The target is a cupin domain-containing protein from Sphingomonas, and the sequence used here may cover just one domain of it. Its binding site spans several strands and nearby loops, where aromatic side chains sit among charged ones.

Target sequence: MRIFGLMAACALATSASAQTDPTAFAKSAEVKAMVASMAHDIKPTEEMLYRPLLAQAPYTVAIEYWVKPKQAASHLKEAEFVTVLEGSGTLVSGGTLKNAHHWYDETDGGEIVGGTTRALKPGDTFFVPEGTPHWFGIDGGKLVMLTMHVPRPAH

The starting design is a 92-residue minibinder: KKEIEKKLKKIGKKLAKDMKKKIKEGDPEGMAKAFEGFLKEDHSVADSQEAKQHISFMRDEVREKYSKFLTKDEQDKVVEYHIKELIKEFKK

In silico complex, binder last:
């Protein structure tokens, strides 16, 4: 029963250091463990998995584990900051989406026309502004990215 | 036309029942507010990553389960009915 471990931690609930440091933090070993868990858990029918790593409201830093491409997309009210952790792939971004499907703030499907193609490898870092078409290709089995979705500020 | 709309609503409501238990542990009131902002396209409502990821997950689930039977527009309606049902459940 998990309550026993929690009761032991509750004796430490008054720790002053936990109350004075709001920093969300993950060690590199914890990041690698989450990636390994995602590799284990992803099903053959899934293109990708998304898992929160750090929650710092209103922001979430997450890991995206991709094994197959999804449709191209653009997100009208959302930007995305990305660093590649593992694997390799292709980013196609910019231009316009042709023959796409629109639903609320989301546009997906169709083709990116006039975009830029970039090879992705570990350590590559990019920022997709809101409303920008993008698509990920997967090379060599996986593309693993550390991501943060960034909302557009209110007017 | 009306018969298909009833079926889509029923599917969306069932999916909301199935997901309610999984969402309970989060911030259901905050998610309901974010869902309402999404449906109204109200740009003054603060974004919720939990709500956005739930919507994306549900779109993927509906596509995986129903793409052979439902058009893309019908799949979107199922997700919309799902979201509307969750709003009702979390606002009481």
């Amino acid at each position: 029963m998990r309550i026993f471990g929690l009761m032991a931690a509750c004796a430490l609930a008054t720790s002053a250091s936990a109350q004075t440091d709001p920093t969300a933090f993950a060690k590199s070993a914890e990041v690698k463990a989450m990636v390994a868990s995602m590799a284990h858990d992803i099903k053959p029918t899934e293109e990708m998995l998304y898992r929160p790593l750090l929650a710092q409201a209103p922001y979430t830093v997450a890991i995206e584990y991709w094994v197959k491409p999804k449709q191209a997309a653009s997100h009208l009210k959302e930007a995305e900051f990305v660093t590649v952790l593992e694997g390799s792939g292709t980013l196609v971004s910019g231009g316009t989406l042709k023959n796409a499907h629109h639903w609320y703030d989301e546009t997906d499907g169709g083709e990116i026309v006039g975009g830029t193609t970039r090879a992705l490898k570990p350590g590559d870092t990019f920022f997709v502004p809101e409303g920008t078409p993008h698509w990920f290709g997967i090379d060599g089995g996986k593309l693993v990215m550390l991501t943060m979705h960034v909302p557009r500020p209110a007017h | 036309k009306k018969e298909i709309e009833k079926k889509l609503k029923k599917i969306g409501k069932k999916l909301a029942k199935d997901m309610k238990k999984k969402i309970k542990e989060g911030d259901p009131e905050g998610m309901a507010k974010a869902f309402e902002g999404f449906l109204k396209e109200d740009h003054s409502v603060a974004d919720s990553q939990e709500a956005k990821q739930h919507i994306s997950f549900m779109r993927d689930e509906v596509r995986e389960k129903y793409s052979k039977f439902l058009t893309k527009d019908e799949q979107d309606k199922v997700v919309e009915y799902h979201i509307k049902e969750l709003i009702k459940e979390f606002k009481k």

Every structure and outcome described here is a computational prediction, with no measurement behind it.

At the start, the binder's Phe38, Leu39, Ile55 and Val79 gather around the target's Trp103 and Tyr104. Helix 3 forms salt bridges to the target's Glu47, Lys70, Glu78 and Asp108, while helix 4 hydrogen-bonds to its His101 and Tyr104. Each variant is made from, and compared with, the best design so far, which I call the template. Mutations are always in the binder.

Lys14→Glu + Gln53→Tyr + Lys72→Leu is predicted to bind better than the starting design. In helix 3, Gln53 touches only the target's Tyr50, whereas the tyrosine ring also covers Met48 and Leu49, a plausible gain in hydrophobic burial. Position 14 in helix 1 stays off the interface, and Leu72 in helix 4 only grazes the target's His101, which the lysine rests against. The pose shifts, and binder Glu41 gains a salt bridge to target Lys77 and a hydrogen bond to the Asp105 backbone. No single mutation can be credited, and all three enter the template.

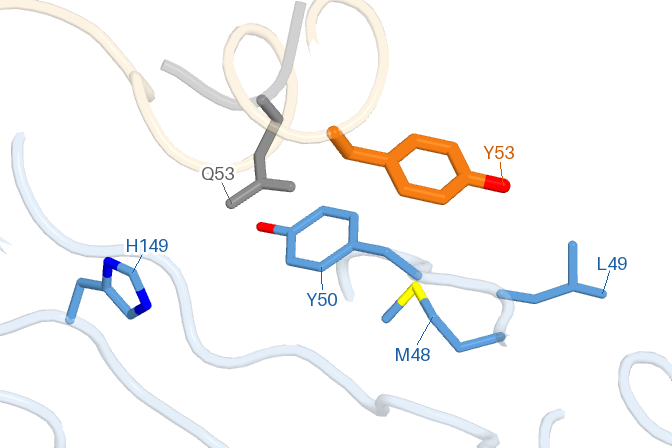
Gln53→Tyr beside target Met48, Leu49, Tyr50 and His149, with the old side chain gray, the new one orange and target residues blue. Throughout, dashed lines are the polar contacts of just the one model drawn; only those that persist from model to model count as bonds in the text.

With Ser48→Asp + Phe57→His + Arg59→Phe, all in helix 3, predicted affinity decreases sharply. Positions 48 and 57 lose only marginal contacts. Arg59 lies against the target's Trp103 and pairs with Asp108, while phenylalanine gives up both and leans on His101. Binder Arg63 takes over the Asp108 bridge, but the shifted pose breaks Glu41's links to target Lys77 and Asp105. Losing Arg59 is a likely contributor, though it is not tested alone.

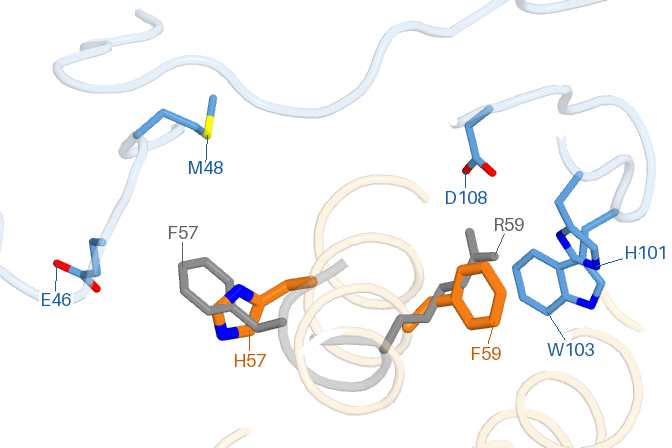
Arg59→Phe and Phe57→His with target Glu46, Met48, His101, Trp103 and Asp108.

Phe38→His + Leu39→Val + Tyr53→Arg also ranks far lower. In helix 2, His38 still meets the target's Trp103 and Tyr104, but with a more polar ring, and the shorter Val39 no longer reaches Tyr104. Arg53 trades target Met48 and Leu49 for a salt bridge to Glu78 and a hydrogen bond to His149. The pose moves, again costing binder Glu41 its polar links. The new bonds apparently cannot make up for the combined losses.

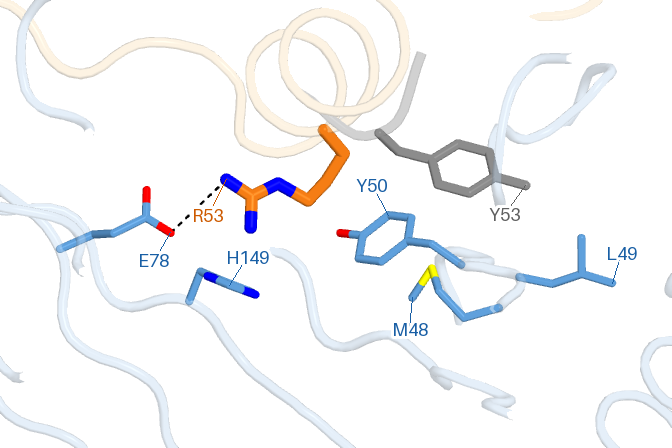
Tyr53→Arg with target Met48, Leu49, Tyr50, Glu78 and His149.

Asp60→Lys is expected to enhance affinity. This helix 3 aspartate pairs with the target's Lys70 but also sits close to the negative Glu47. Lysine forms a salt bridge with Glu47 and hydrogen-bonds to the backbone of target Thr45. Turning a repulsion into an attraction seems to be worth more than the original pairing, and Lys60 is carried forward.

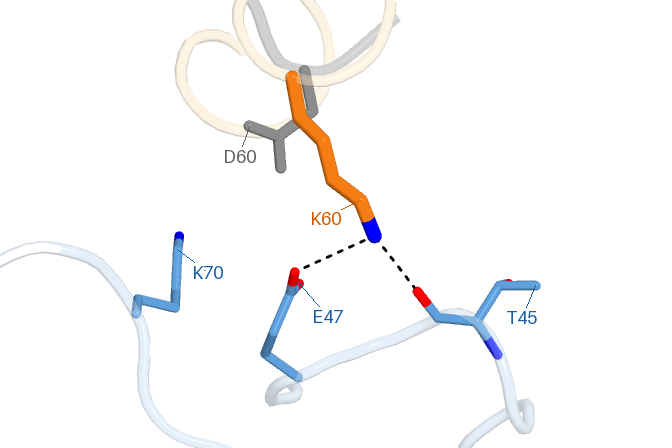
Asp60→Lys with target Thr45, Glu47 and Lys70.

Glu41→Gln underperforms by a wide margin in silico. From the loop after helix 2, the glutamate bridges to the target's Lys77, bonds to the Asp105 backbone and rests on Tyr104 and Asp105. Glutamine is similar in size but neutral, and here it keeps only the Tyr104 contact. The pose shifts and several helix 3 contacts disappear too, suggesting that these loop bonds help position the whole binder.

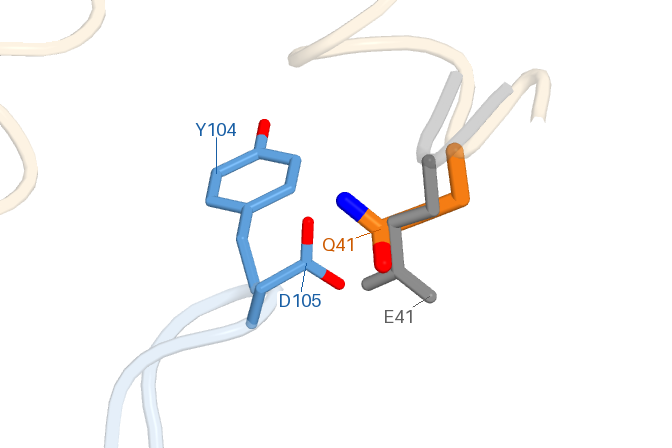
Glu41→Gln near target Tyr104 and Asp105, with the old binder laid onto the new pose.

For Asp76→Arg, predicted affinity falls steeply. In helix 4, the aspartate hydrogen-bonds to the target's His101 and fits against both it and Trp103. The variant yields no reliable complex, so its contacts cannot be read. A long, positive side chain may simply be a poor fit where a short hydrogen-bond acceptor sits.

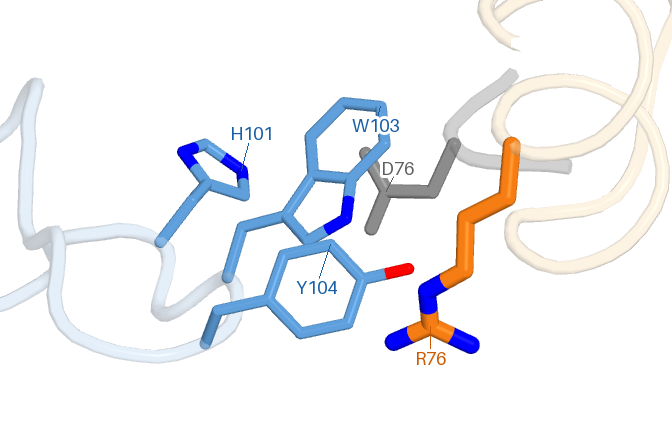
Asp76→Arg with target His101, Trp103 and Tyr104.

Gln49→Glu is predicted to bind worse. This helix 3 glutamine lies against the target's Tyr50 and His149 and hydrogen-bonds to His149 and Glu78. Glutamate keeps the Tyr50 and His149 contacts, but replaces the bond to Glu78 with two negative charges side by side. That repulsion probably explains the drop, which occurs even though binder Ser48 picks up a bond to Glu78.

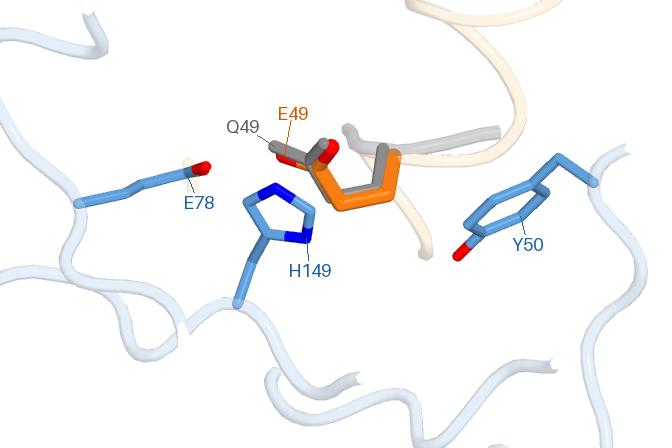
Gln49→Glu with target Tyr50, Glu78 and His149.

Glu29→Lys + Glu41→Gln + Glu50→Leu ranks about level with the template, which stays as it is. Position 29 in helix 2 is off the interface, and Leu50 in helix 3 rests on the target's Tyr50 just as the glutamate does. This time Gln41 hydrogen-bonds to target Lys77 and stays against Tyr104 and Asp105. Keeping a polar link to Lys77 may be why glutamine is tolerated here, but the roles of the two accompanying mutations cannot be separated.

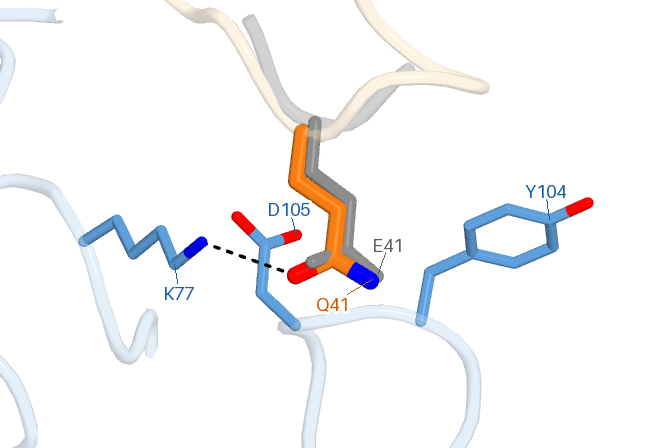
Glu41→Gln with target Lys77, Tyr104 and Asp105.

His43→Trp is expected to reduce affinity greatly. The loop histidine touches and hydrogen-bonds to the target's Asp105. Tryptophan keeps such a bond and reaches Glu78 and Pro151, but the pose shifts. New hydrogen bonds form elsewhere, while binder Gln49 loses its bond to target Glu78 and Tyr53 leaves Leu49. The larger ring seems to be accommodated at the expense of the fit along helix 3.

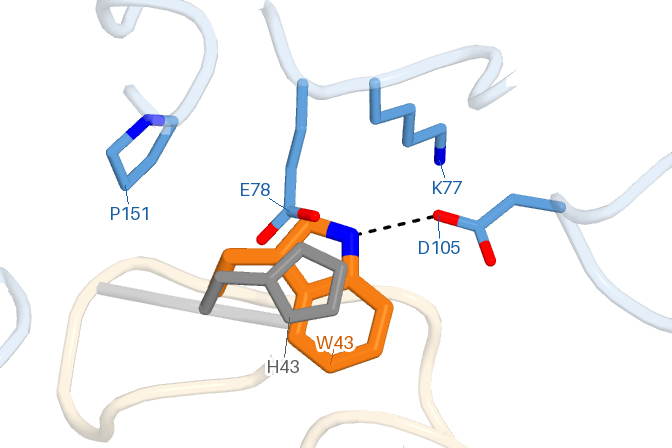
His43→Trp with target Lys77, Glu78, Asp105 and Pro151.

Tyr53→Leu leaves predicted affinity essentially unchanged. Leucine still covers the target's Met48 and Tyr50, though not Leu49, and some contacts elsewhere are exchanged for others. This patch appears to accept a hydrophobic side chain whether or not it is aromatic. The template keeps Tyr53.

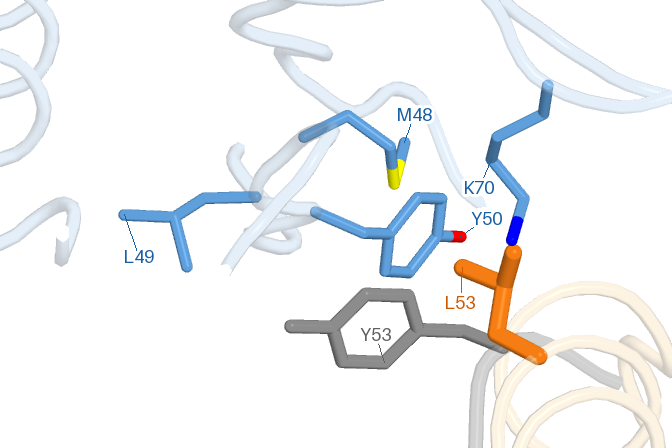
Tyr53→Leu with target Met48, Leu49, Tyr50 and Lys70.

Asp47→Leu is predicted to bind much worse. In this template the aspartate, in the loop before helix 3, has no lasting contact with the target. Leucine settles on the target's Tyr104 in a shifted pose, where binder Leu39 and Glu41 lose that ring and the bridge to target Lys77 breaks. The new hydrophobic group may compete for Tyr104, or the loop may need aspartate to hold its shape.

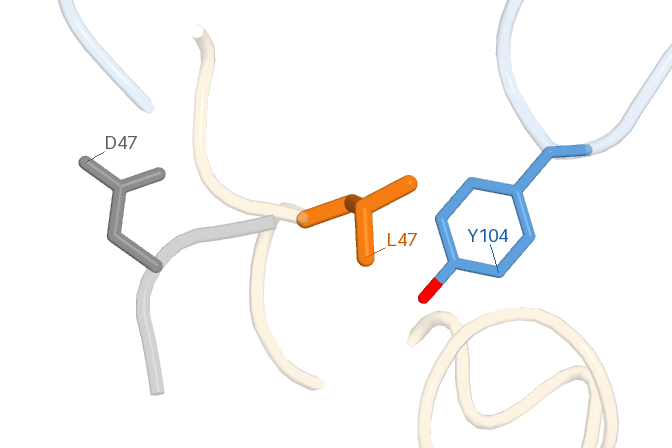
Asp47→Leu near target Tyr104, with the old binder laid onto the new pose.

Arg63→Gln + Leu72→Thr + Asp76→Trp ranks far below the template. These mutations replace a helix 3 residue that brushes the target's Gln71 and two helix 4 residues that lie against His101. No dependable pose emerges. The result fits the idea that position 76 has little room for bulk, but the other two mutations could contribute as well.

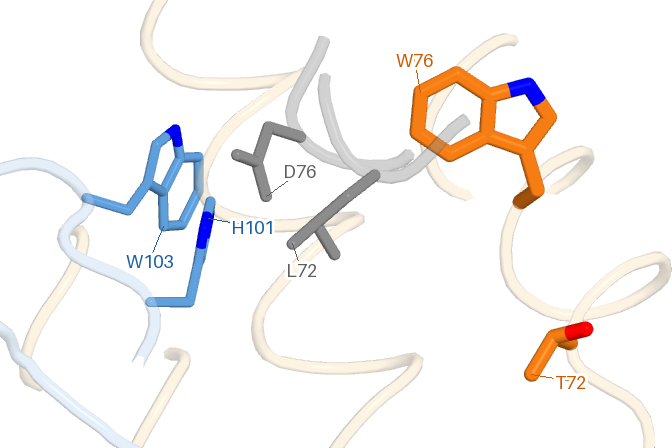
Asp76→Trp and Leu72→Thr near target His101 and Trp103, with the variant laid onto the earlier design's pose.

With Arg63→Ala alone, predicted affinity decreases markedly. The arginine makes only a glancing contact with the target's Gln71, and alanine makes none that persists. The contacts do not explain so large an effect. Longer-range attraction to nearby acidic target residues is one possibility.

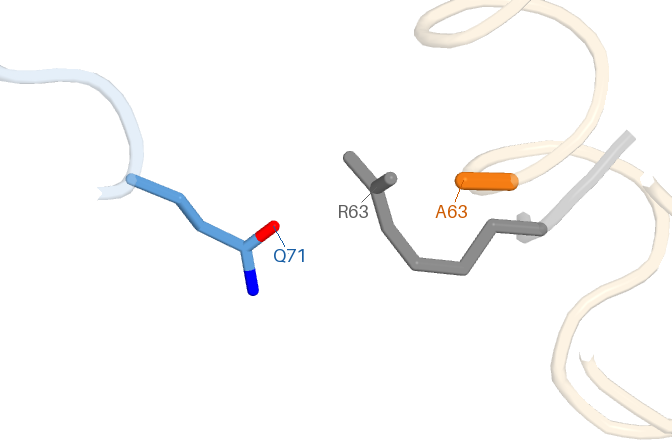
Arg63→Ala with target Gln71.

Glu41→Tyr underperforms in silico. The ring lies against the same target residues, Lys77, Tyr104 and Asp105, but forms neither the salt bridge nor the backbone hydrogen bond. Filling this space is apparently not enough without a polar link to Lys77.

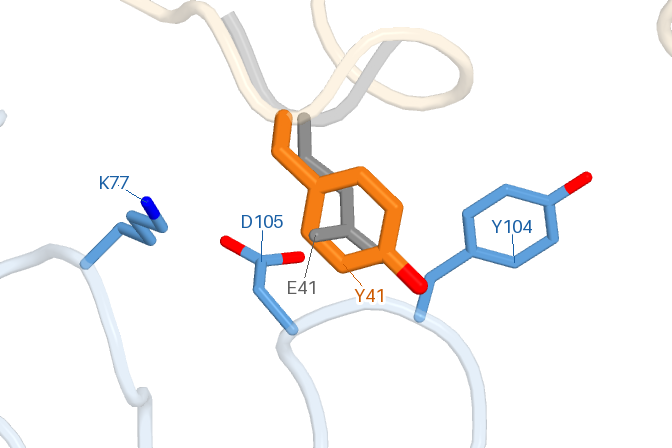
Glu41→Tyr with target Lys77, Tyr104 and Asp105.

Leu39→Tyr + Glu41→Gln + Lys52→His is expected to reduce affinity severely. Together they enlarge a residue resting on the target's Tyr104, neutralize the partner of Lys77 and remove the helix 3 lysine that bridges to target Glu78 and Glu106. The modelled complex is too uncertain to interpret, so the loss cannot be assigned to any one of them.

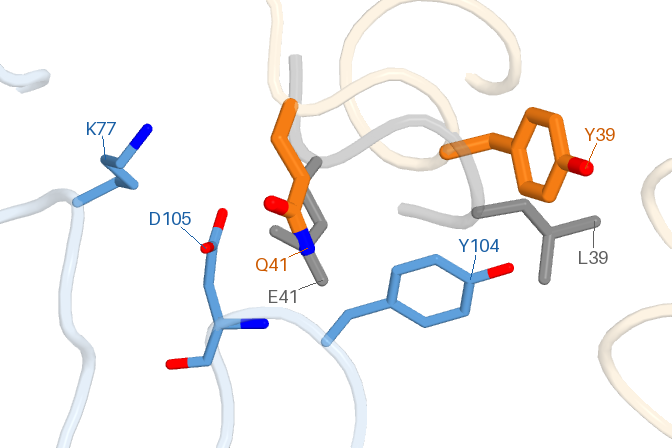
Glu41→Gln and Leu39→Tyr with target Lys77, Tyr104 and Asp105.

His82→Glu outperforms the template in silico. Neither side chain at this helix 4 position makes a stable contact with the target, so direct contacts offer no explanation. An effect on the binder's own helix or charge balance is conceivable. Glu82 joins the template.

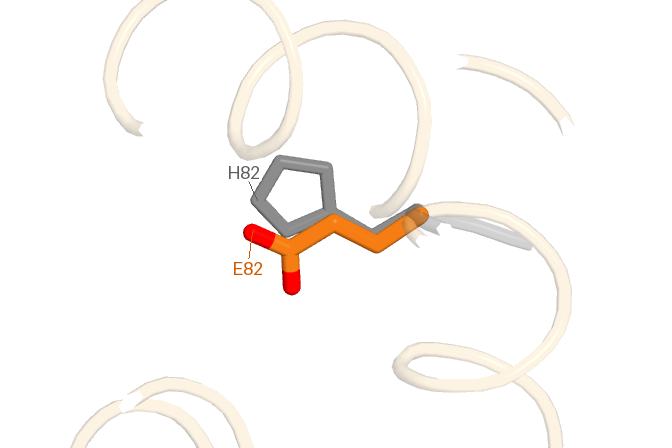
His82→Glu, with no target residue close enough to be drawn.

On this updated template, Glu41→Gln ranks lower. Glutamine again keeps only the target's Tyr104, losing the glutamate's ties to Lys77 and Asp105. Nearby, binder His43 leaves target Glu78, and binder Asp47 loses the hydrogen bond it makes to target Thr60 in this template. The penalty for glutamine varies with context, but glutamate seems the more dependable way to hold Lys77.

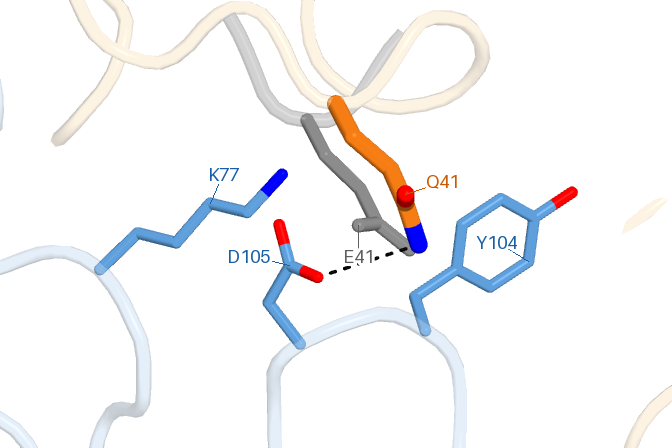
Glu41→Gln with target Lys77, Tyr104 and Asp105.

Asp47→Ser + Lys52→Glu + Lys60→Tyr is predicted to bind far worse. Ser47 loses the contact with target Thr60. Position 52 gives up salt bridges to the target's Glu78, Asp105 and Glu106, and position 60 gives up the one to Glu47. The binder adopts a different pose, with Glu52 by target Ala55 and Ala57, and Tyr60 on target Phe4 and Tyr50. Removing positive charges that face acidic residues is a plausible cause, though none of these mutations is isolated.

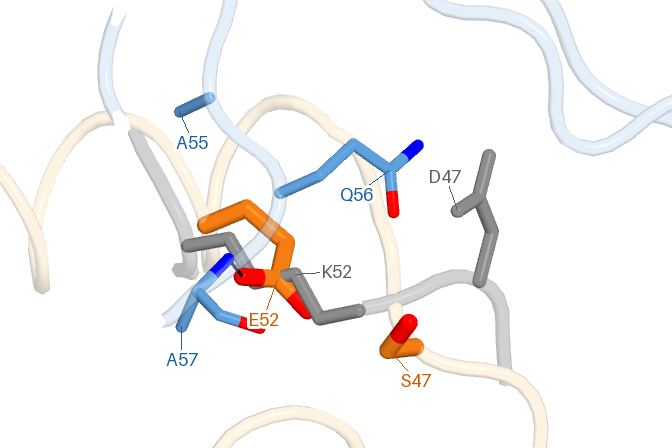
Lys52→Glu and Asp47→Ser near target Ala55, Gln56 and Ala57, with the old binder laid onto the new pose.

The best design overall carries Lys14→Glu + Gln53→Tyr + Asp60→Lys + Lys72→Leu + His82→Glu. It ranks far higher than the starting design, and its interface is predicted with confidence.

Final sequence: KKEIEKKLKKIGKELAKDMKKKIKEGDPEGMAKAFEGFLKEDHSVADSQEAKYHISFMRKEVREKYSKFLTLDEQDKVVEYEIKELIKEFKK

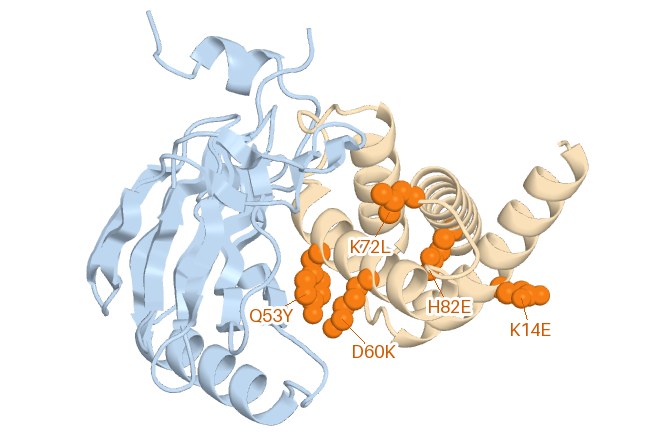
The whole final complex, with the target pale blue, the binder pale orange and the side chains that differ from the start as orange spheres.

For this target, the predictions favor hydrophobic cover on two patches. Binder Phe38, Leu39, Ile55 and Val79 surround the target's Trp103 and Tyr104, while tyrosine or leucine at position 53 covers its Met48 and Tyr50.

Around those patches, they favor matched charges and compact polar groups. Binder Glu41 pairs with target Lys77, and Lys60 with target Glu47. Binder Lys52 and Arg59 face the acidic residues at target positions 78, 105, 106 and 108, although both were changed only in combination. Neutral Gln49 suits the spot beside target Glu78, His43 the one beside Asp105, and Asp76 the one beside His101. Binder Arg63 and Glu82 are also favored, for reasons their contacts do not reveal.

The predictions argue against acidic side chains at binder positions 49 and 60, bulky ones at 43 and 76, leucine at 47, and substitutions at 41 that lose the polar link to target Lys77. A new contact is a poor trade when it moves the binder away from these anchors.